# Reshaping a minibinder against a bacterial SnoaL-like domain-containing protein

The surface covered by this 63-residue minibinder is formed by a helix, a strand and nearby loops of a bacterial SnoaL-like domain-containing protein. Leucine and isoleucine side chains make a hydrophobic patch, bordered by arginines on the helix and by a loop in which a proline sits between acidic residues.

Target sequence: MTTTDATSNVTTTGHTNSSTASAHAGAATAATTTTAATTVASTAATTAASTEQTRAVVTEYLRRVADPEQGPREIAAVYAEQVDWQIAPNPAVPWIRPRSTRADVEGHWVELAEHTVAGEGGASIDVIVVEGADAVLTGQLHGTVRATGKTFRSPFALRLTVEGGEITRHHICEDSLAIAAACTRD

Starting binder sequence: MTRKEQMKEDLLEFHKIFFEGQLKQVKQLYDAAGSGADRAEIMRRRARAVQQYELNVAKVLAA

Here is the predicted structure of the unmutated complex.
């Protein structure tokens, strides 16, 4: 979506969940407890993605988001069942709400498409850094809100974390003011 | 390969991915269009996408 995902804007875009920080922090903690009984450090190390594994998953994520033949379900399938999803609260924006599951990610893409004008959204990526289990993408996103006819343009920064071949963290920063203004009637 | 060279390769690959997606979208729109005027507009959209892709690649290579 807009979200705000780099690519949510390539097809239908815009996005997300605002009040998830506390829930997602808990999910990260849970990962460390699964290995305490046997070989915590070793098991934890083997579940973290290498730089090459992270690049492959993020590339596939972007391919699905950019591909008009891939729908919300296909995009969401790149994510883990539990997702640390963070975006600043933005009550004026109907596709921003708390999210923490793969089903919520699918819902994000559905809701983005529902509230924006098809074919008038997009994104561009200016910088990509991939290091270990993390990737950070920066760029610009834009879209048109169906209910108001207004457009938004925003810079974004998106951190994705990959574990077990899936995205487990989706932390995005964008211009909440610009997007809220586009969602607000005159 | 250096970090800088890898970042360039990654960005070139992502520009290609987005461009290929745009071409797929253009083809879907063209195949569904109901008039020659609509098809002409869709071909202008394609030309803009090609131009933007060329600019994006040039920017990466110049960096």
């Amino acid at each position: 979506m807009t979200t705000t995902d780099a690519t949510s804007n390539v097809t239908t875009t815009g996005h997300t969940n605002s009040s998830t920080a506390s829930a997602h922090a808990g999910a990260a903690t849970a990962a460390t407890t699964t290995t305490a009984a046997t070989t915590v450090a070793s098991t934890a190390a083997t579940t973290a993605a290498s730089t090459e594994q992270t690049r492959a998953v993020v590339t596939e994520y972007l391919r699905r988001v950019a591909d008009p033949e891939q729908g919300p379900r296909e995009i969401a399938a790149v994510y883990a069942e539990q997702v640390d999803w963070q975006i600043a609260p933005n009550p004026a924006v109907p596709w921003i709400r708390p999210r923490s599951t793969r089903a919520d990610v699918e819902g994000h893409w559905v809701e983005l498409a529902e509230h924006t004008v098809a074919g008038e959204g997009g994104a561009s990526i200016d910088v990509i850094v991939v290091e270990g289990a993390d990737a950070v993408l920066t760029g610009q996103l834009h879209g048109t809100v169906r209910a108001t006819g207004k457009t938004f343009r925003s810079p974004f920064a998106l951190r994705l974390t990959v574990e077990g071949g899936e995205i487990t963290r989706h932390h995005i920063c964008e211009d909440s003011l610009a997007i809220a203004a586009a969602c607000t009637r005159d | 390969m250096t970090r800088k060279e890898q970042m360039k390769e990654d960005l070139l690959e992502f520009h290609k991915i987005f461009f290929e997606g745009q071409l797929k979208q253009v083809k879907q729109l063209y195949d569904a269009a109901g008039s020659g005027a609509d098809r002409a507009e869709i071909m202008r959209r394609r030309a803009r996408a090609v131009q933007q892709y060329e600019l994006n690649v040039a920017k990466v290579l110049a960096a």

The binder began with its first helix across this surface. Its Leu11, Phe14 and Phe18 covered the patch around target Leu62, Ile125 and Ile128. Salt bridges joined binder Arg3 to target Glu131, binder Asp10 to target Arg55, and binder Lys24 to target Asp67 and Glu69.

Every structure and outcome here was computed, and none was measured. Each trial made substitutions in the reference, meaning the best design so far, and was compared with it.

## Trial 1: G21Y

G21Y ranked far worse than the starting design. Binder Gly21, in the first helix, had only grazed target Ala66 and Pro68, and with tyrosine the binder could not be placed confidently. Glycine has no side chain, so it probably allowed a close approach that a ring would obstruct.

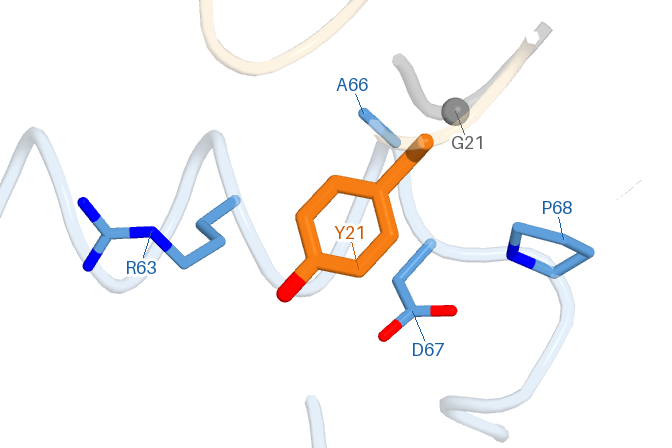
G21Y beside target Ala66 and Pro68, with the old residue in gray, the new one in orange and the target's residues in blue. Here and below, any dashes link polar atoms that lie close in one sampled model; the text follows the consensus of the predictions, so the two can differ.

## Trial 2: D10L+L11F+R45A

D10L+L11F+R45A was a far poorer predicted binder, with no reliable pose. In the reference, binder Asp10 paired with target Arg55, Leu11 lay against target Ile125 and Ile128, and second-helix Arg45 brushed target Gly119. Losing the salt bridge or crowding the strand could each have hurt.

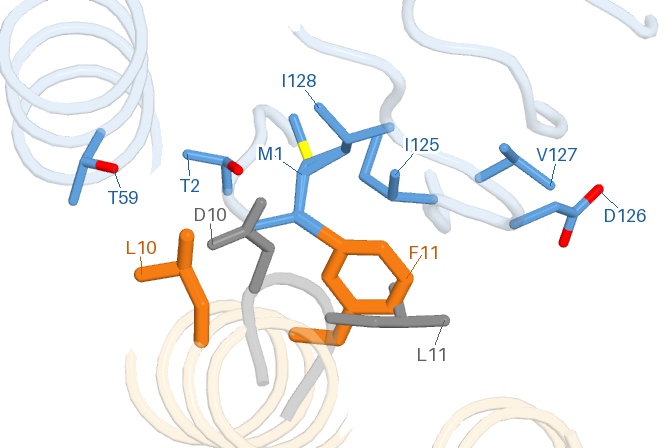
L11F and D10L, with target Thr59 and the strand from Ile125 to Ile128.

## Trial 3: F14T+K24N+K59W

F14T+K24N+K59W ranked about the same and was not kept. In a shifted pose, binder Thr14 retained target Leu62 and exchanged Thr59 and Ile128 for Ile125, while binder Phe18 reached target Met1. Binder Asn24 touched target Pro68 without lysine's salt bridges, and position 59, on the second helix, still made no lasting contact. The effects may have been small or may have cancelled.

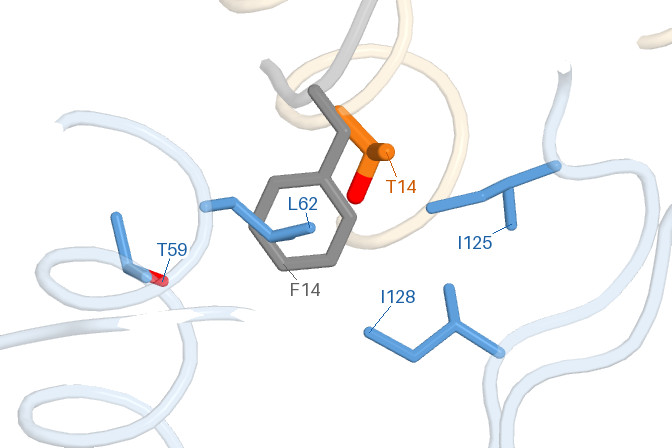
F14T among target Thr59, Leu62, Ile125 and Ile128.

## Trial 4: D10E+L11V+G21F

With D10E+L11V+G21F, the design ranked far worse, and its placement was uncertain. The acid facing target Arg55 became longer and the hydrophobic side chain facing the strand shorter. A ring at binder position 21 was a plausible culprit, since tyrosine alone had been so damaging there.

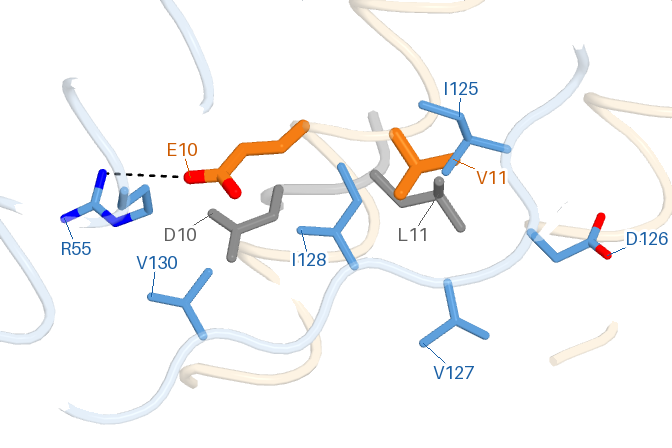
L11V and D10E near target Arg55, Ile125 and Ile128.

## Trial 5: L11F+E13S+K59Y

L11F+E13S+K59Y gave a much poorer predicted binder that lacked a trustworthy pose. Binder Glu13 had only skimmed target Arg63, and binder Lys59 had no steady partner. Suspicion therefore fell on replacing the well-packed Leu11, although L11F was never tested alone.

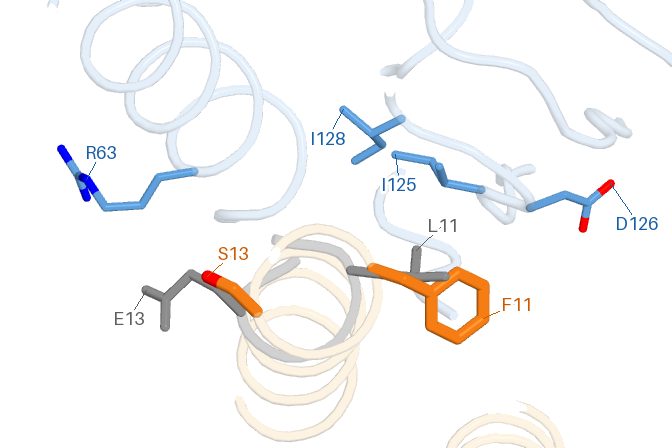
L11F and E13S with target Arg63, Ile125, Asp126 and Ile128.

## Trial 6: Q6R+L11Q+A49V

Q6R+L11Q+A49V ranked worse. Binder Gln6 had rested against target Arg55, so arginine brought like charges together. Binder Gln11 touched target Ile128 and hydrogen-bonded to its backbone but lost Ile125, while Val49 on the second helix made no steady contact. The pose moved, bringing binder Phe14 against target Arg55, Val58 and Val130. Repulsion and a polar group on the hydrophobic patch may have outweighed these gains.

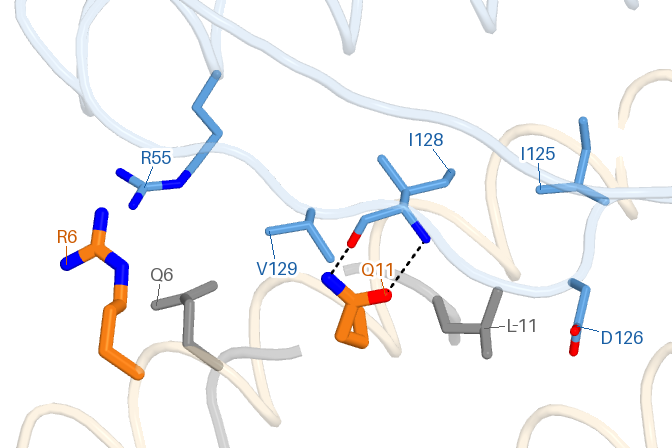
L11Q and Q6R beside target Arg55, Ile125 and Ile128.

## Trial 7: L11I

L11I alone made a poorer predicted binder. Where binder Leu11 had met target Ile125 and Ile128, isoleucine met Val127. These isomers are similarly hydrophobic, but isoleucine branches nearer the backbone, which suggests that shape mattered here.

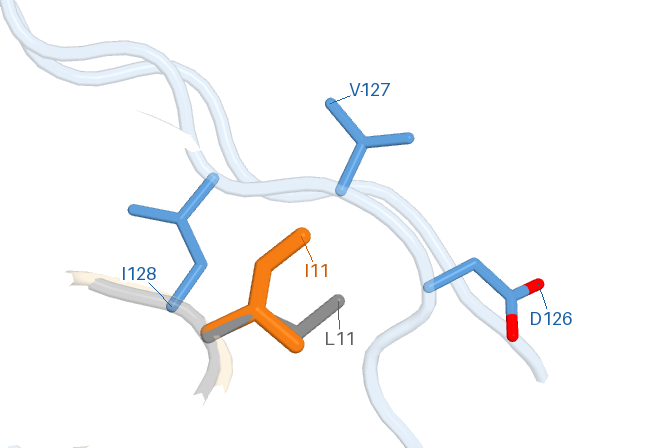
L11I with target Asp126, Val127 and Ile128, the old binder overlaid on the new pose.

## Trial 8: I17L+F18L+R45Q

The I17L+F18L+R45Q variant ranked worse. Binder Leu17 still lay against target Arg63, but Leu18 only grazed target Ala66, whereas phenylalanine had covered Leu62, Ala66 and Ile125. Binder Gln45 had no steady partner. As the pose shifted, binder Asp10 moved its packing from target Arg55 to Ile128, and binder Phe14 traded target Thr59 and Ile128 for Ile125. Thinner coverage of the patch in this pose may have contributed.

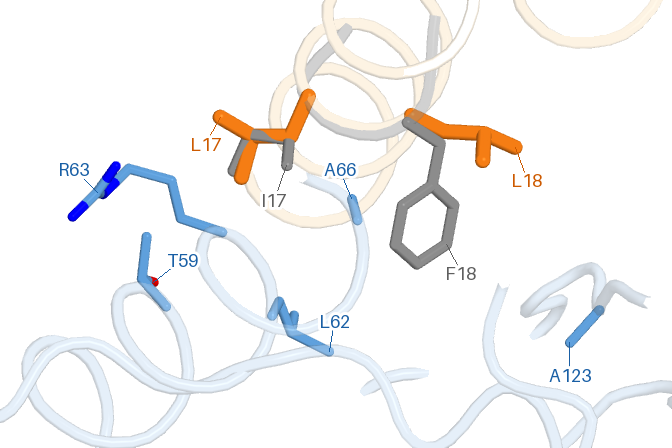
F18L and I17L near target Leu62, Arg63 and Ala66, the old binder overlaid on the new pose.

## Trial 9: Q28I

Q28I ranked better and became the reference. Binder position 28, further along the first helix, touched target Pro68 both before and after, though the pose shifted. Isoleucine may have offered a better match for proline's nonpolar ring in this setting.

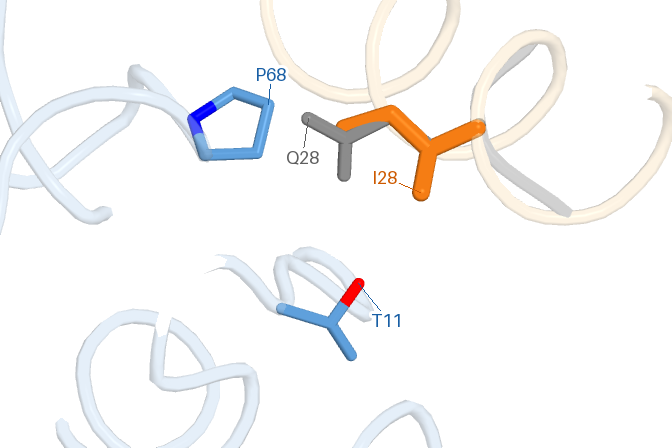
Q28I with target Thr11 and Pro68, the old binder overlaid on the new pose.

## Trial 10: K24Y

Adding K24Y produced a far poorer predicted binder, for which no dependable pose emerged. Binder Lys24 had lain along target Asp67 and Pro68 and formed salt bridges with Asp67 and Glu69. Charge loss may not be the whole explanation, because asparagine was tolerated in trial 3's combination. Tyrosine's bulk may also have disturbed the fit.

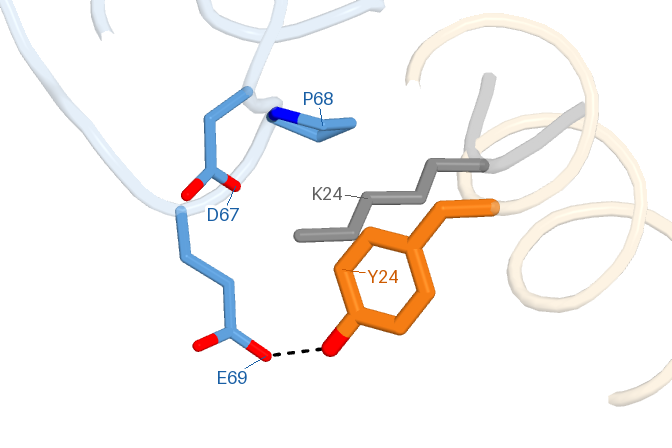
K24Y beside target Asp67, Pro68 and Glu69.

## Trial 11: Q22E

Q22E was a better predicted binder and was carried forward with Q28I. The pose shifted, but neither glutamine nor glutamate at this first-helix position touched the target steadily. Its contacts did not explain the gain.

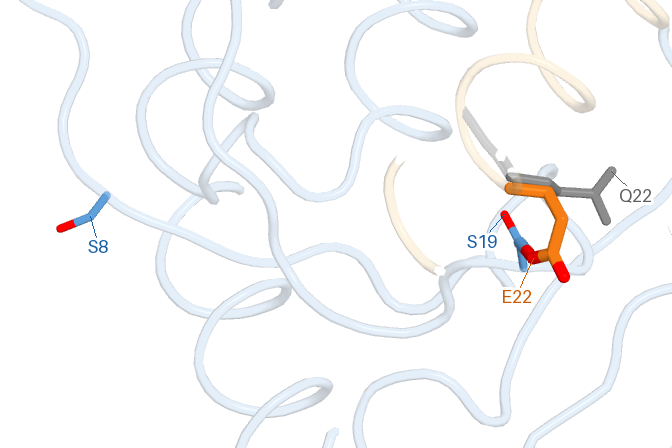
Q22E with target Ser8 and Ser19.

## Trial 12: F18S+E22L+K24R

F18S+E22L+K24R ranked far worse. Binder Ser18 gave up the ring's packing and merely brushed target Ala66, as binder Leu22 did target Ala6. Binder Arg24 paired with target Asp67 but lost Glu69 and approached the like-charged Arg63. In the altered pose, binder Met7 gained target Val129, but binder Gln25 and Arg45 lost their contacts with target Gly119. A salt bridge that the reference had by then formed, from binder Glu13 to target Arg63, also disappeared. No single cause could be isolated.

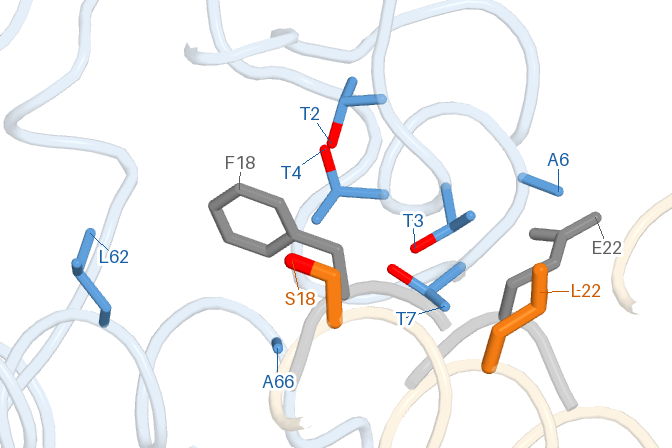
F18S and E22L with target Ala6, Leu62 and Ala66.

## Trial 13: Q25F

Q25F was a much poorer predicted binder. Binder Gln25, in the first helix, had rested on target Gly119, and phenylalanine covered Pro68 as well. The pose shifted, adding packing between binder Lys24 and target Glu69 but breaking binder Glu13's salt bridge to target Arg63. That rearrangement may have cost more than the extra packing returned.

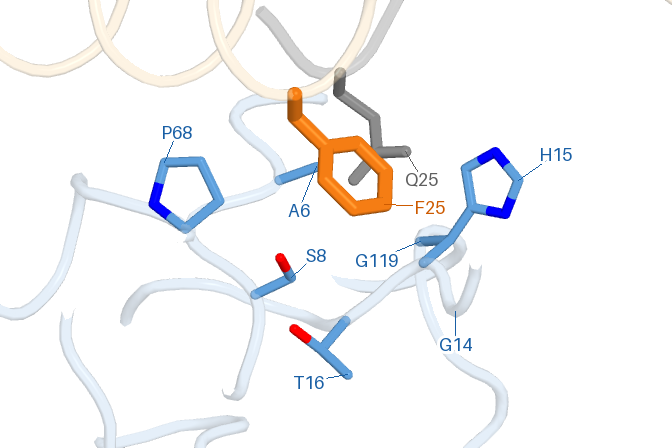
Q25F near target His15, Pro68 and Gly119.

## Trial 14: L11Y+F14S+F18L

L11Y+F14S+F18L ranked about level with the reference, which stayed in place. Binder Tyr11 kept only target Asp126, Ser14 scarcely reached the patch, and Leu18 kept only target Ile125. However, the binder settled differently, with its His15 hydrogen-bonded to the backbone of target Ile125 and its Ile17 against target Leu62. These new contacts may have compensated.

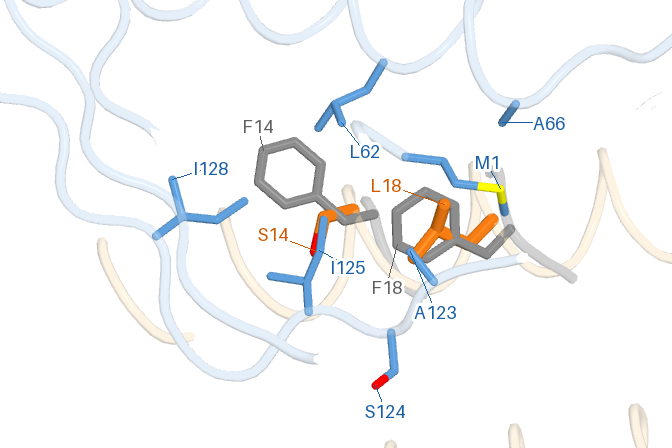
F18L and F14S among target Leu62, Ala66, Ile125 and Ile128.

## Trial 15: F14T+Q25Y+I28Q

F14T+Q25Y+I28Q ranked better and became the reference. Binder Thr14 held target Leu62 and Ile125 while releasing Thr59 and Ile128. Binder Tyr25 added target Pro68 to Gly119, and the restored Gln28 still met that proline. With the shift in pose, binder Met7 gained packing against target Val129, and binder Lys24 against target Glu69. Tyrosine reached the same residues as phenylalanine in trial 13, so its hydroxyl or the accompanying substitutions could have made the difference.

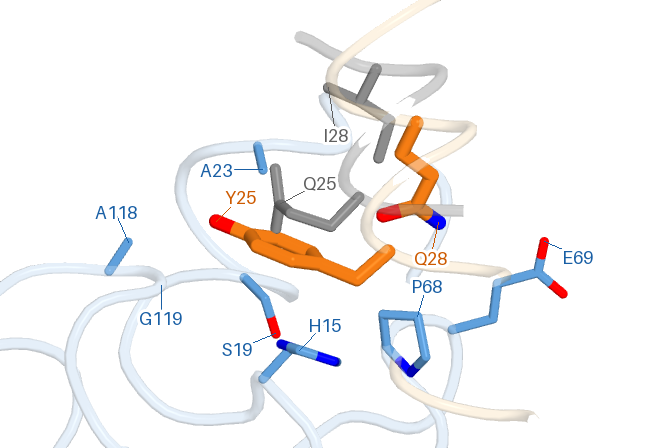
Q25Y and I28Q with target Pro68, Glu69 and Gly119.

## The final design

The design from trial 15 was the best overall and ranked far better than the start, with a confidently predicted interface. It carried F14T+Q22E+Q25Y, since Q28I had been reversed.

Final binder sequence: MTRKEQMKEDLLETHKIFFEGELKYVKQLYDAAGSGADRAEIMRRRARAVQQYELNVAKVLAA

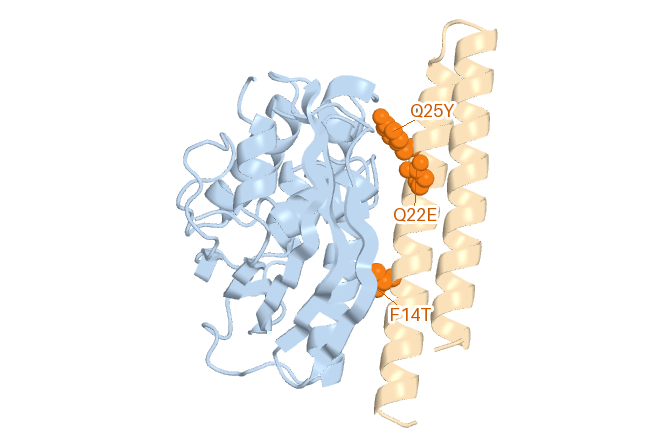
The whole final complex, with the target in pale blue, the binder in pale orange and the side chains that differ from the start as orange spheres.

## What this target wants from a binder

The predictions favor a helix that covers the target's Leu62, Ala66, Ile125 and Ile128 with mostly nonpolar side chains, notably binder Leu11, Ile17 and Phe18. Leucine outranked isoleucine at position 11, while position 14 could be as small as threonine in combination. No variant replacing Leu11 or Phe18 ranked better, although one rearranged interface held level.

Near the target's Pro68 loop, they favor binder Gly21, Lys24 for the acidic residues, and Tyr25 in the company of Thr14 and Gln28. Isoleucine at position 28 helped earlier, and Glu22 helped without an evident contact. Elsewhere, the best design kept binder Arg3 and Asp10 opposite target Glu131 and Arg55, and binder Arg45 hydrogen-bonded to the backbone of target Gly119, though none of these was tested alone.

The predictions argue against aromatic rings at binder positions 21 and 24, and against Q25F on its own. More tentatively, because the evidence came from combinations, they disfavor serine at position 18 and arginine at positions 6 or 24, where it approached the target's own arginines.